The chemical problem at this site is to match a surface where positive and negative side chains lie close together, next to exposed backbone and a small nonpolar patch. The surface is formed by helices and loops of a transcriptional regulator from the Burkholderia cepacia complex, and the binder is an antibody Fv.

Target sequence: MSEITQPKPEQIRQIIQKHGVTRSEAAEMVHVSINAWHKWSASEGSGDHRAMPLAAWELLLLKLGEHPSKKLVDA

Starting Fv: VH: EVQLVESGGGLVQPKGSLKLSCATSGFTFSKYAMHWVRQAPGKDLEWVARIQIKKFNYATYYAASVKDRITISRDDSQSMLYLEMNSLRSEDTAMYYCVRDVKVNGIMAPGFWGQGTTLTVSS VL: EIQMTQTTSSLSASLGDRVTISCRASQDIDGNLNWYQQQPDGAVKLLIYYASNLYSGVPSRFSGSGSGTDYSLTITNLEQEDIATYFCQQQDSSVYTFGGGTKLEIK

Backbone model:
């Protein structure tokens, strides 16, 4: 059973590149500012890095169709 | 074989309207984001507009220079891309390219370009 | 919109030379930069995607490097077919932009 785990900055960058989605578009998908997104994608050794909330990561994966066990359906 | 064939260019008067088309074949059209890119004679390449796939609600994005005068659209059932242009100006004179994303090693980037169609706005 | 600057608008070199074309973004674009070759007949080809990755079918004498705001395209062992204009392009923001191009001529 795949579990959703805390992503590394490079995972965040790679998944949106796979779908041709920009950083600002991804931030909009998970309802945050581009500034918040930049902190999540900043190198872990930098003072600017913040861990991406697991809920935001899971929502992103759902919207990209990359969730390991769940998918979005129309209401 | 992937083909992108632009059409609908020509000579138009200022403030006129024109609709460009791109007929596509050789791939599953609905799986790819599409773009229009233009180049005025002797000038730089200029990205004009992008339209996403159905999964992303056909989201559209435009260069500031053309916003509110241009509409990008697609018809996935006919494998067609369109660019509707209104209130045409002399600076809209250009070759217009239809461009498809490519996916290479898990990365999407604009990578297949058509031959282009020429739009000339008379002064 | 993110401005892309190629300060060298034209460049002249000899066959067999190494040339480097620079591109600077007005803000950090996180490696979301592509390089294109436009041939004299107008045909456009993708060369490099995501700053440093060689696109399929492109000769290995082409390479890309850079990060943040500063990027470059390097061509080694220059050949006649490399006569073209080279454009950088960012896809970091929803509104894509190209650099002004660098025209390469062979002496």
């Amino acid at each position: 059973m795949s579990e959703i785990t805390q992503p590394k900055p490079e995972q965040i960058r790679q998944i949106i590149q796979k779908h041709g989605v920009t950083r600002s578009e991804a931030a909009e998908m998970v309802h945050v500012s581009i500034n918040a997104w930049h902190k999540w994608s900043a190198s872990e050794g930098s003072g600017d890095h913040r861990a991406m909330p697991l809920a935001a990561w899971e929502l992103l994966l759902l919207k990209l169709g990359e969730h390991p066990s769940k998918k979005l359906v129309d209401a | 074989e992937v083909q992108l064939v632009e059409s609908g260019g020509g000579l138009v008067q200022p403030k006129g309207s024109l609709k460009l088309s791109c007929a596509t074949s050789g791939f599953t059209f609905s799986k790819y984001a599409m773009h229009w890119v233009r180049q005025a004679p002797g000038k730089d390449l200029e990205w004009v507009a992008r339209i996403q796939i159905k999964k992303f609600n056909y989201a559209t994005y435009y260069a500031a220079s053309v916003k509110d005068r241009i509409t990008i659209s697609r018809d996935d059932s006919q494998s067609m891309l369109y660019l509707e242009m209104n209130s045409l100006r002399s600076e809209d004179t250009a070759m217009y390219y239809c461009v498809r994303d490519v996916k290479v090693n898990g990365i999407m980037a604009p990578g297949f370009w058509g031959q282009g169609t020429t739009l000339t706005v008379s002064s | 919109e993110i401005q892309m600057t190629q300060t060298t608008s034209s460049l002249s070199a000899s066959l067999g030379d190494r040339v480097t074309i620079s591109c600077r973004a007005s803000q950090d674009i996180d490696g979301n930069l592509n390089w294109y070759q436009q041939q004299p007949d107008g045909a456009v080809k993708l060369l490099i995607y995501y700053a440093s990755n060689l696109y399929s079918g492109v000769p290995s004498r082409f390479s890309g490097s850079g990060s943040g705001t500063d990027y470059s395209l390097t061509i080694t062992n220059l050949e006649q077919e490399d006569i073209a204009t080279y454009f950088c392009q960012q896809q970091d923001s929803s509104v894509y932009t190209f650099g002004g191009g660098t025209k390469l001529e062979i002496k």

All structures here are predictions, and every effect on binding is computed from them rather than measured. The prefixes H: and L: mark the antibody's heavy and light chains, each numbered sequentially, and residues without a prefix, such as H19 or L64, belong to the target. Each mutant is built on and compared with the parent sequence, meaning the best design up to that point.

The first mutant combines H:G106R, H:I107T and L:S94A. In CDR-H3, H:G106 makes a backbone-to-backbone hydrogen bond with K18 and H:I107 grazes Q17, while L:S94 in CDR-L3 hydrogen-bonds to T22, S24 and E25. For this mutant, the interface is predicted to bind worse, so the parent sequence stays. The new residues make only light contacts and those hydrogen bonds disappear, although H:Q52 gains one to E25. The lost bonds may explain the decline, but no single change can be blamed.

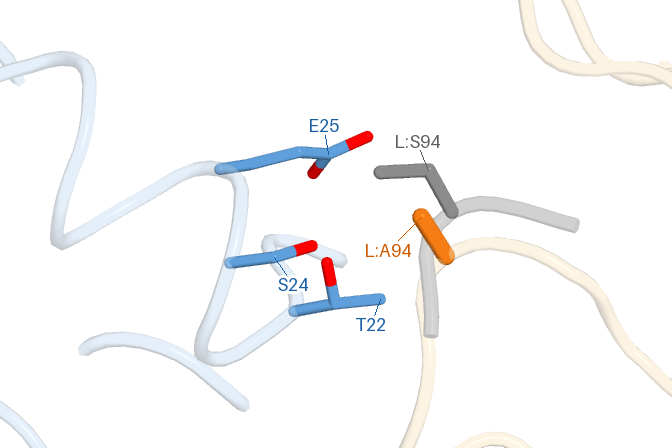
L:S94A beside T22, S24 and E25, with the old side chain in gray, the new one in orange and target residues in blue. Throughout, dashed lines are the polar contacts of just the one model drawn; only those that persist from model to model count as bonds in the text.

Next come H:K55S, H:K103D and L:D92W. H:K55 in CDR-H2 hydrogen-bonds to H19 and the L64 backbone, H:K103 in CDR-H3 brushes K18, and L:D92 in CDR-L3 forms a salt bridge with R23. In this mutant, predicted recognition of the target is far poorer than in the parent sequence. The antibody cannot be placed reliably, so the new contacts are unknown. Trading a charge pair for a bulky indole is one possible cause.

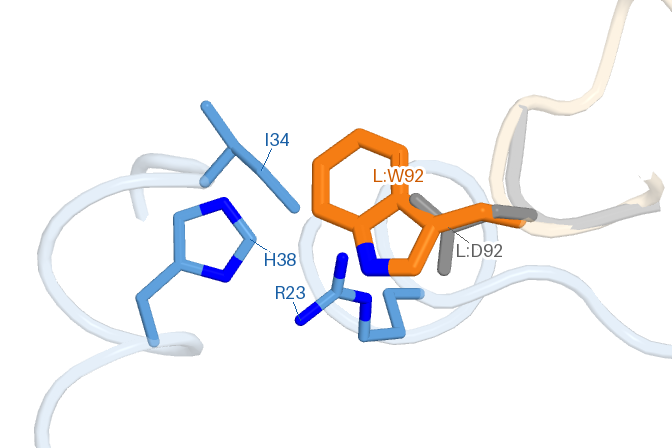
L:D92W laid onto the parent's pose, with R23, I34 and H38.

Another mutant carries H:F56Y, L:D30T and L:S94G. H:F56 in CDR-H2 rests against H19, V21, M29 and L64, L:D30 in CDR-L1 pairs with R13 and lies against R23, and L:S94 bonds to T22, S24 and E25. With these changes, the binder likely ranks far below the parent sequence. No dependable complex emerges. A hydroxyl in a largely nonpolar patch, a missing charge or a looser loop could each contribute.

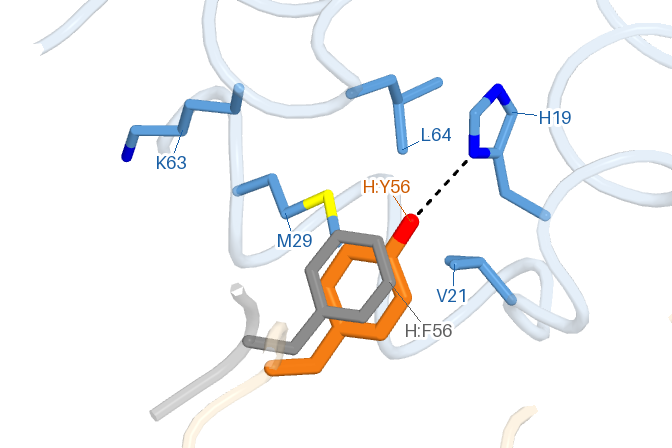
H:F56Y among H19, V21, M29, K63 and L64.

L:D92N alone alters the aspartate that pairs with R23. For this mutant, the interface is predicted to bind far worse, and the binding geometry becomes uncertain. Asparagine keeps nearly the shape of aspartate but is neutral, which suggests that the negative charge is what matters opposite this arginine.

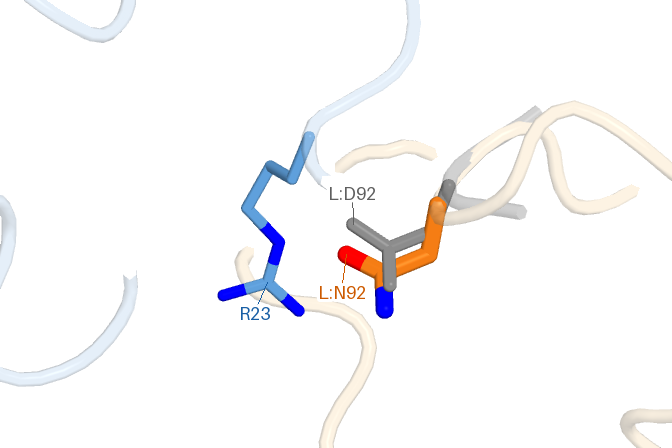
L:D92N laid onto the parent's pose, with R23.

H:R50K, H:K55N and L:D28Q are made together. H:R50 in CDR-H2 forms a salt bridge with E25, H:K55 bonds to H19 and L64, and the backbone of L:D28 in CDR-L1 hydrogen-bonds to R23. Computed recognition is far poorer than in the parent sequence, with no trustworthy arrangement of the partners. Lysine keeps arginine's charge but lacks its reach and flat hydrogen-bonding group, which may matter at E25, though the other changes could equally be responsible.

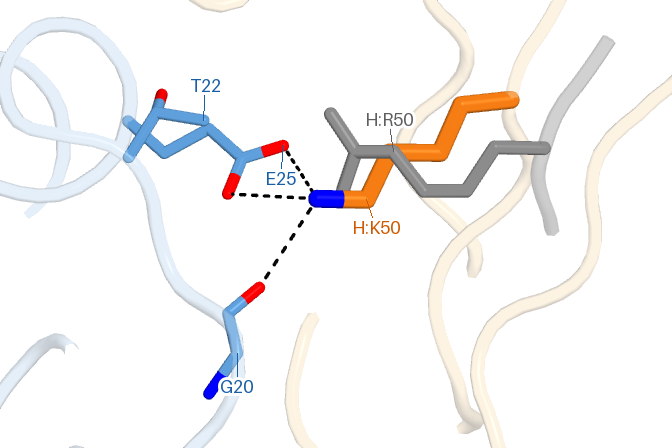
H:R50K near G20, T22 and E25.

L:S94E replaces the serine that bonds to T22, S24 and E25. With L:S94E, the binder likely ranks far below the parent sequence. The model settles on no clear complex, but a longer, negative side chain would plausibly crowd this spot and repel E25.

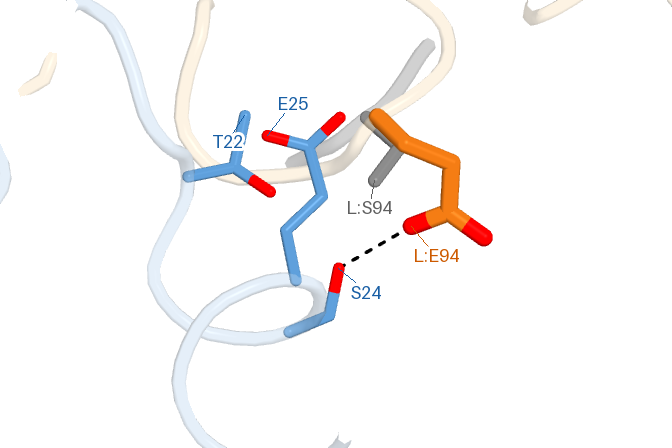
L:S94E beside T22, S24 and E25.

H:P110I changes a CDR-H3 proline that has no consistent contact with the target. The interface is predicted to bind far worse, and the antibody's placement becomes unreliable. Direct contacts do not explain this. The proline may hold the loop in a shape that presents its neighbours to the target.

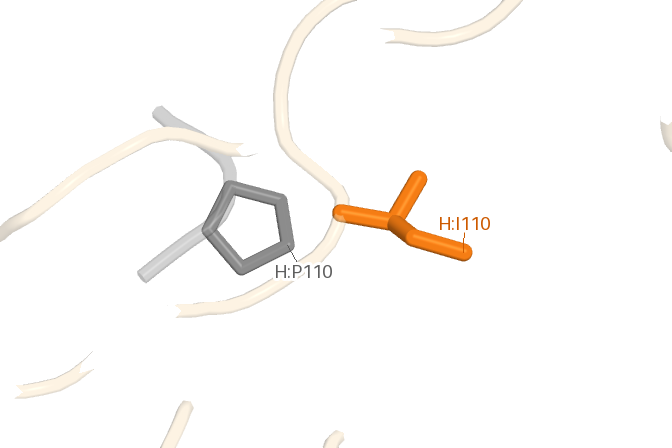
H:P110I, with no target residue near enough to draw.

H:K55L removes the amine that hydrogen-bonds to H19 and the L64 backbone. In this mutant, predicted recognition is improved, and it becomes the parent sequence. Leucine only skims K63 and L64, so the contacts offer little explanation. One possibility is that a neutral side chain is easier to take out of water here, close to the positive K63.

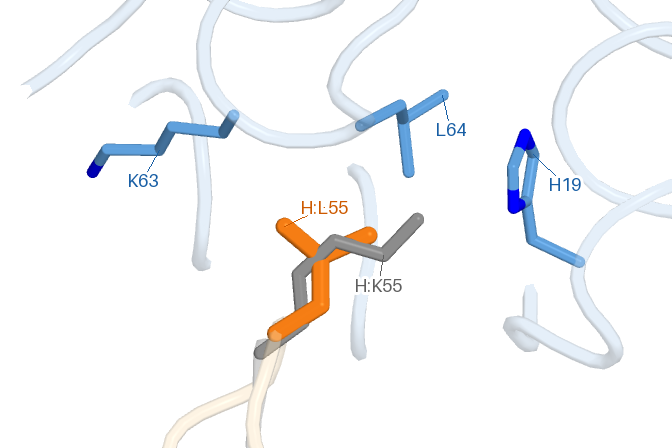
H:K55L near H19, K63 and L64.

H:Q52R replaces a CDR-H2 glutamine that hydrogen-bonds to the G20 backbone. With H:Q52R, the binder likely ranks far below the parent sequence. Yet the arginine bonds to the H19 backbone, lies against V21 and forms a salt bridge with E25, and H:K103 no longer sits close to the like-charged K18. These contacts do not account for the loss. Glutamine's smaller size and its bond to G20 may simply fit better.

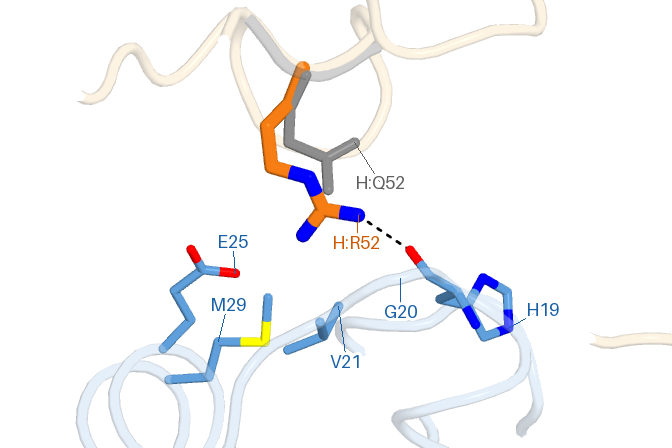
H:Q52R with H19, G20, V21, E25 and M29.

H:G106N adds a side chain to the glycine whose backbone pairs with that of K18. For this mutant, the interface is predicted to bind better, and the change joins H:K55L in the parent sequence. Asparagine preserves the backbone hydrogen bond and also rests against K18, so the gain probably comes from extra contact around an intact anchor.

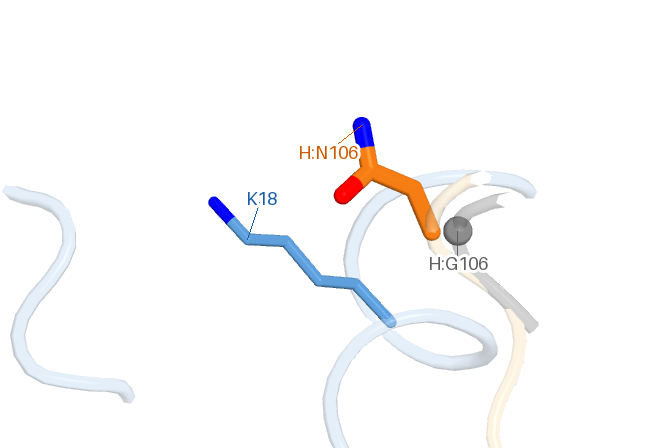
H:G106N beside K18.

L:D92Y puts an aromatic ring in place of the aspartate bridged to R23. Predicted recognition is far poorer than in the parent sequence, and no credible complex is found. As with asparagine, and tryptophan in combination, losing the carboxylate is the likely cause.

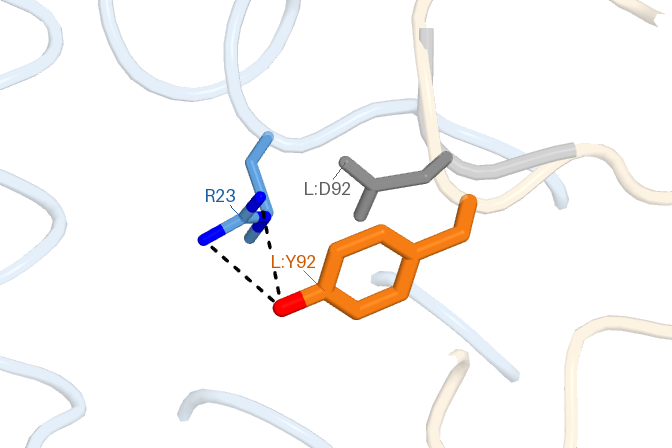
L:D92Y beside R23.

The next mutant combines H:N106F, L:D30Y and L:N32R. In the parent sequence, H:N106 holds K18, L:D30 forms salt bridges with both R13 and R23, and L:N32 in CDR-L1 lightly contacts Q17. With these changes, the binder likely ranks far below the parent sequence. Its contacts cannot be assigned. Removing an acid and adding a base near two target arginines looks unfavorable, though the bulky phenylalanine may also contribute.

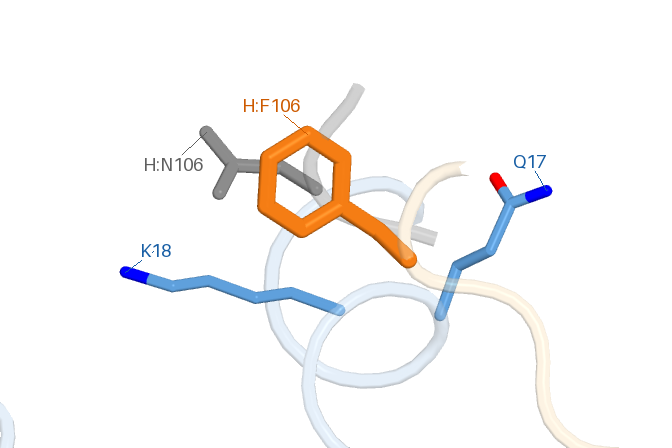
H:N106F near Q17 and K18.

H:L55F enlarges the leucine that now grazes K63, L64 and G65. The interface is predicted to bind about as well as before, and leucine stays. The ring settles against L64 and G65, but H:Q52 loses its bond to G20 and H:F56 loses its packing with V21. The gain and the losses may cancel.

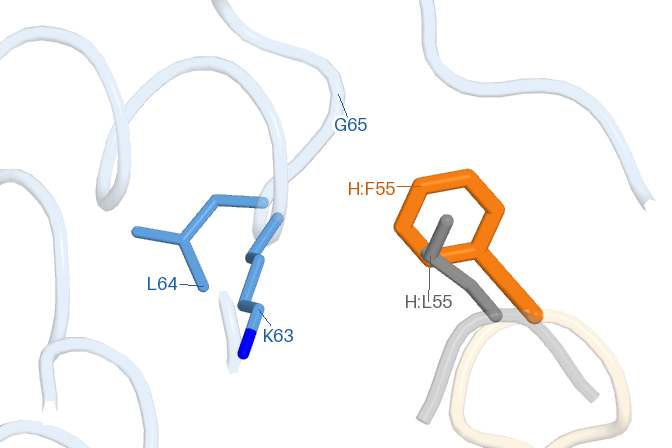
H:L55F with K63, L64 and G65.

L:Y50S shortens a CDR-L2 tyrosine that hydrogen-bonds to Q17 and lies against it. In this mutant, predicted recognition is roughly equal to that of the parent sequence, which is kept. Serine scarcely reaches Q17, suggesting that the tyrosine's contacts add little net benefit.

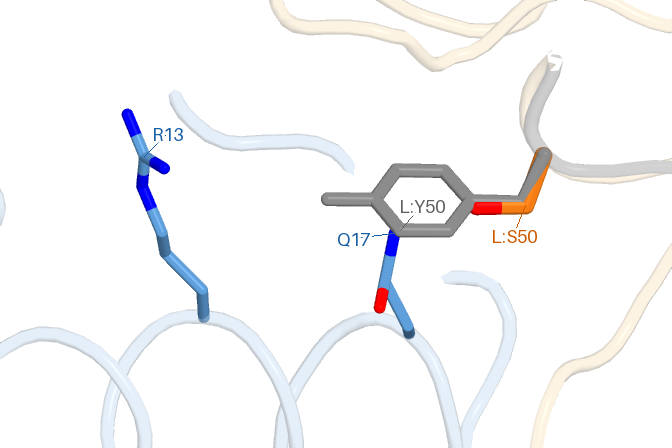
L:Y50S near R13 and Q17.

H:L55Y, H:F56I and L:Y50S together replace the leucine bordering K63 to G65, the phenylalanine on H19, V21, M29 and L64, and the tyrosine on Q17. With these changes, the binder likely ranks far below the parent sequence. H:Y55 bonds to H19 and leans on L64, but H:I56 and L:S50 make only glancing contacts. Elsewhere, H:Q52 and H:Y61 gain hydrogen bonds to E25, L:N32 gains one to Q17, and L:S94 loses its bond to E25. Since L:Y50S alone and a ring at H:55 are both tolerated, losing the H:F56 packing is the main suspect, although that change is not tested alone.

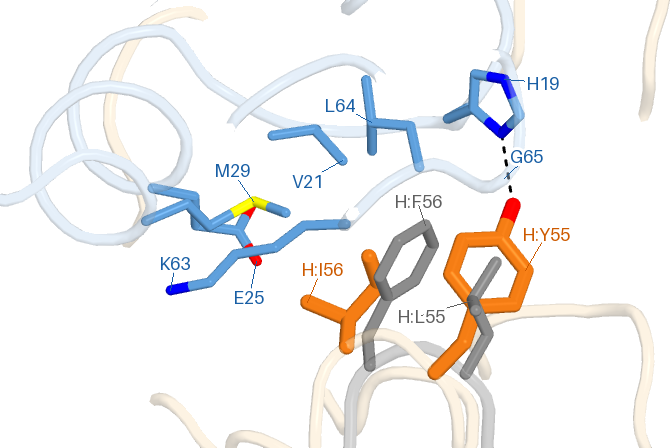
H:F56I and H:L55Y with H19, V21, E25, M29, K63, L64 and G65.

Another mutant combines H:L55K, H:K103L and L:S94P. In the parent sequence, H:L55 skims K63 to G65, H:K103 lies against the like-charged K18, and L:S94 hydrogen-bonds to E25. For this mutant, the interface is predicted to bind better, and all three changes are kept. The restored H:K55 bonds to H19 and the L64 backbone and rests on L64, H:L103 just reaches K18, and L:P94 sits against E25. Relief of lysine-lysine repulsion and a stiffer CDR-L3 are plausible reasons, but their effects cannot be separated. Because leucine earlier outranks lysine at H:55, the lysine's return may not itself be a benefit.

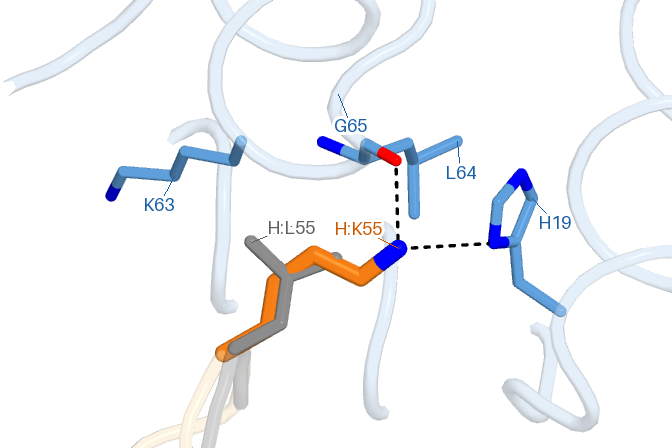
H:L55K with H19, K63, L64 and G65.

This mutant is the best design overall, with a confidently modelled interface and far better predicted binding than the starting Fv. Its net changes are H:K103L, H:G106N and L:S94P.

Final Fv: VH: EVQLVESGGGLVQPKGSLKLSCATSGFTFSKYAMHWVRQAPGKDLEWVARIQIKKFNYATYYAASVKDRITISRDDSQSMLYLEMNSLRSEDTAMYYCVRDVLVNNIMAPGFWGQGTTLTVSS VL: EIQMTQTTSSLSASLGDRVTISCRASQDIDGNLNWYQQQPDGAVKLLIYYASNLYSGVPSRFSGSGSGTDYSLTITNLEQEDIATYFCQQQDSPVYTFGGGTKLEIK

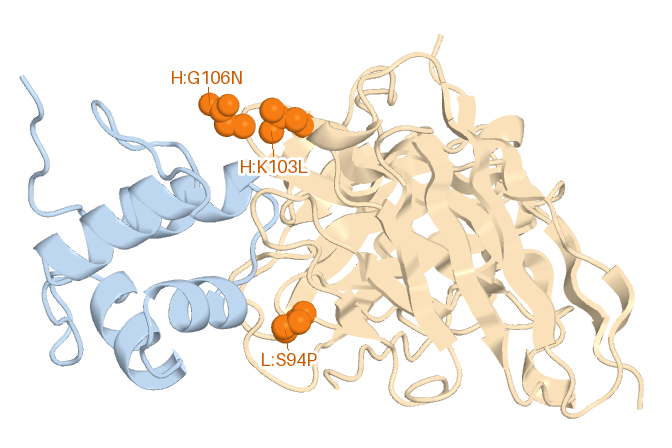
The whole final complex, with the target in pale blue, the binder in pale orange and side chains that differ from the start as orange spheres.

The predictions favor a binder that answers the target's charges. The clearest requirement is the aspartate at L:92 opposite R23. L:D30 at R13 and H:R50 at E25 also appear worth keeping, as does the H:F56 ring on the nonpolar patch, though that evidence comes from combined changes. Along the exposed backbone, the favored design uses H:Q52 at G20, H:N106 at K18 and the backbone of H:M108, never varied, at Q17, with H:P110 probably shaping CDR-H3. Leucine at H:103 and proline at L:94 are favored as part of one combination. There is more freedom at H:55, where lysine, leucine and phenylalanine are all accommodated, and at L:50, which accepts serine. The predictions argue against neutralizing L:D92, placing an acid at L:94 beside E25, enlarging H:Q52 to arginine, or exchanging H:P110 for isoleucine.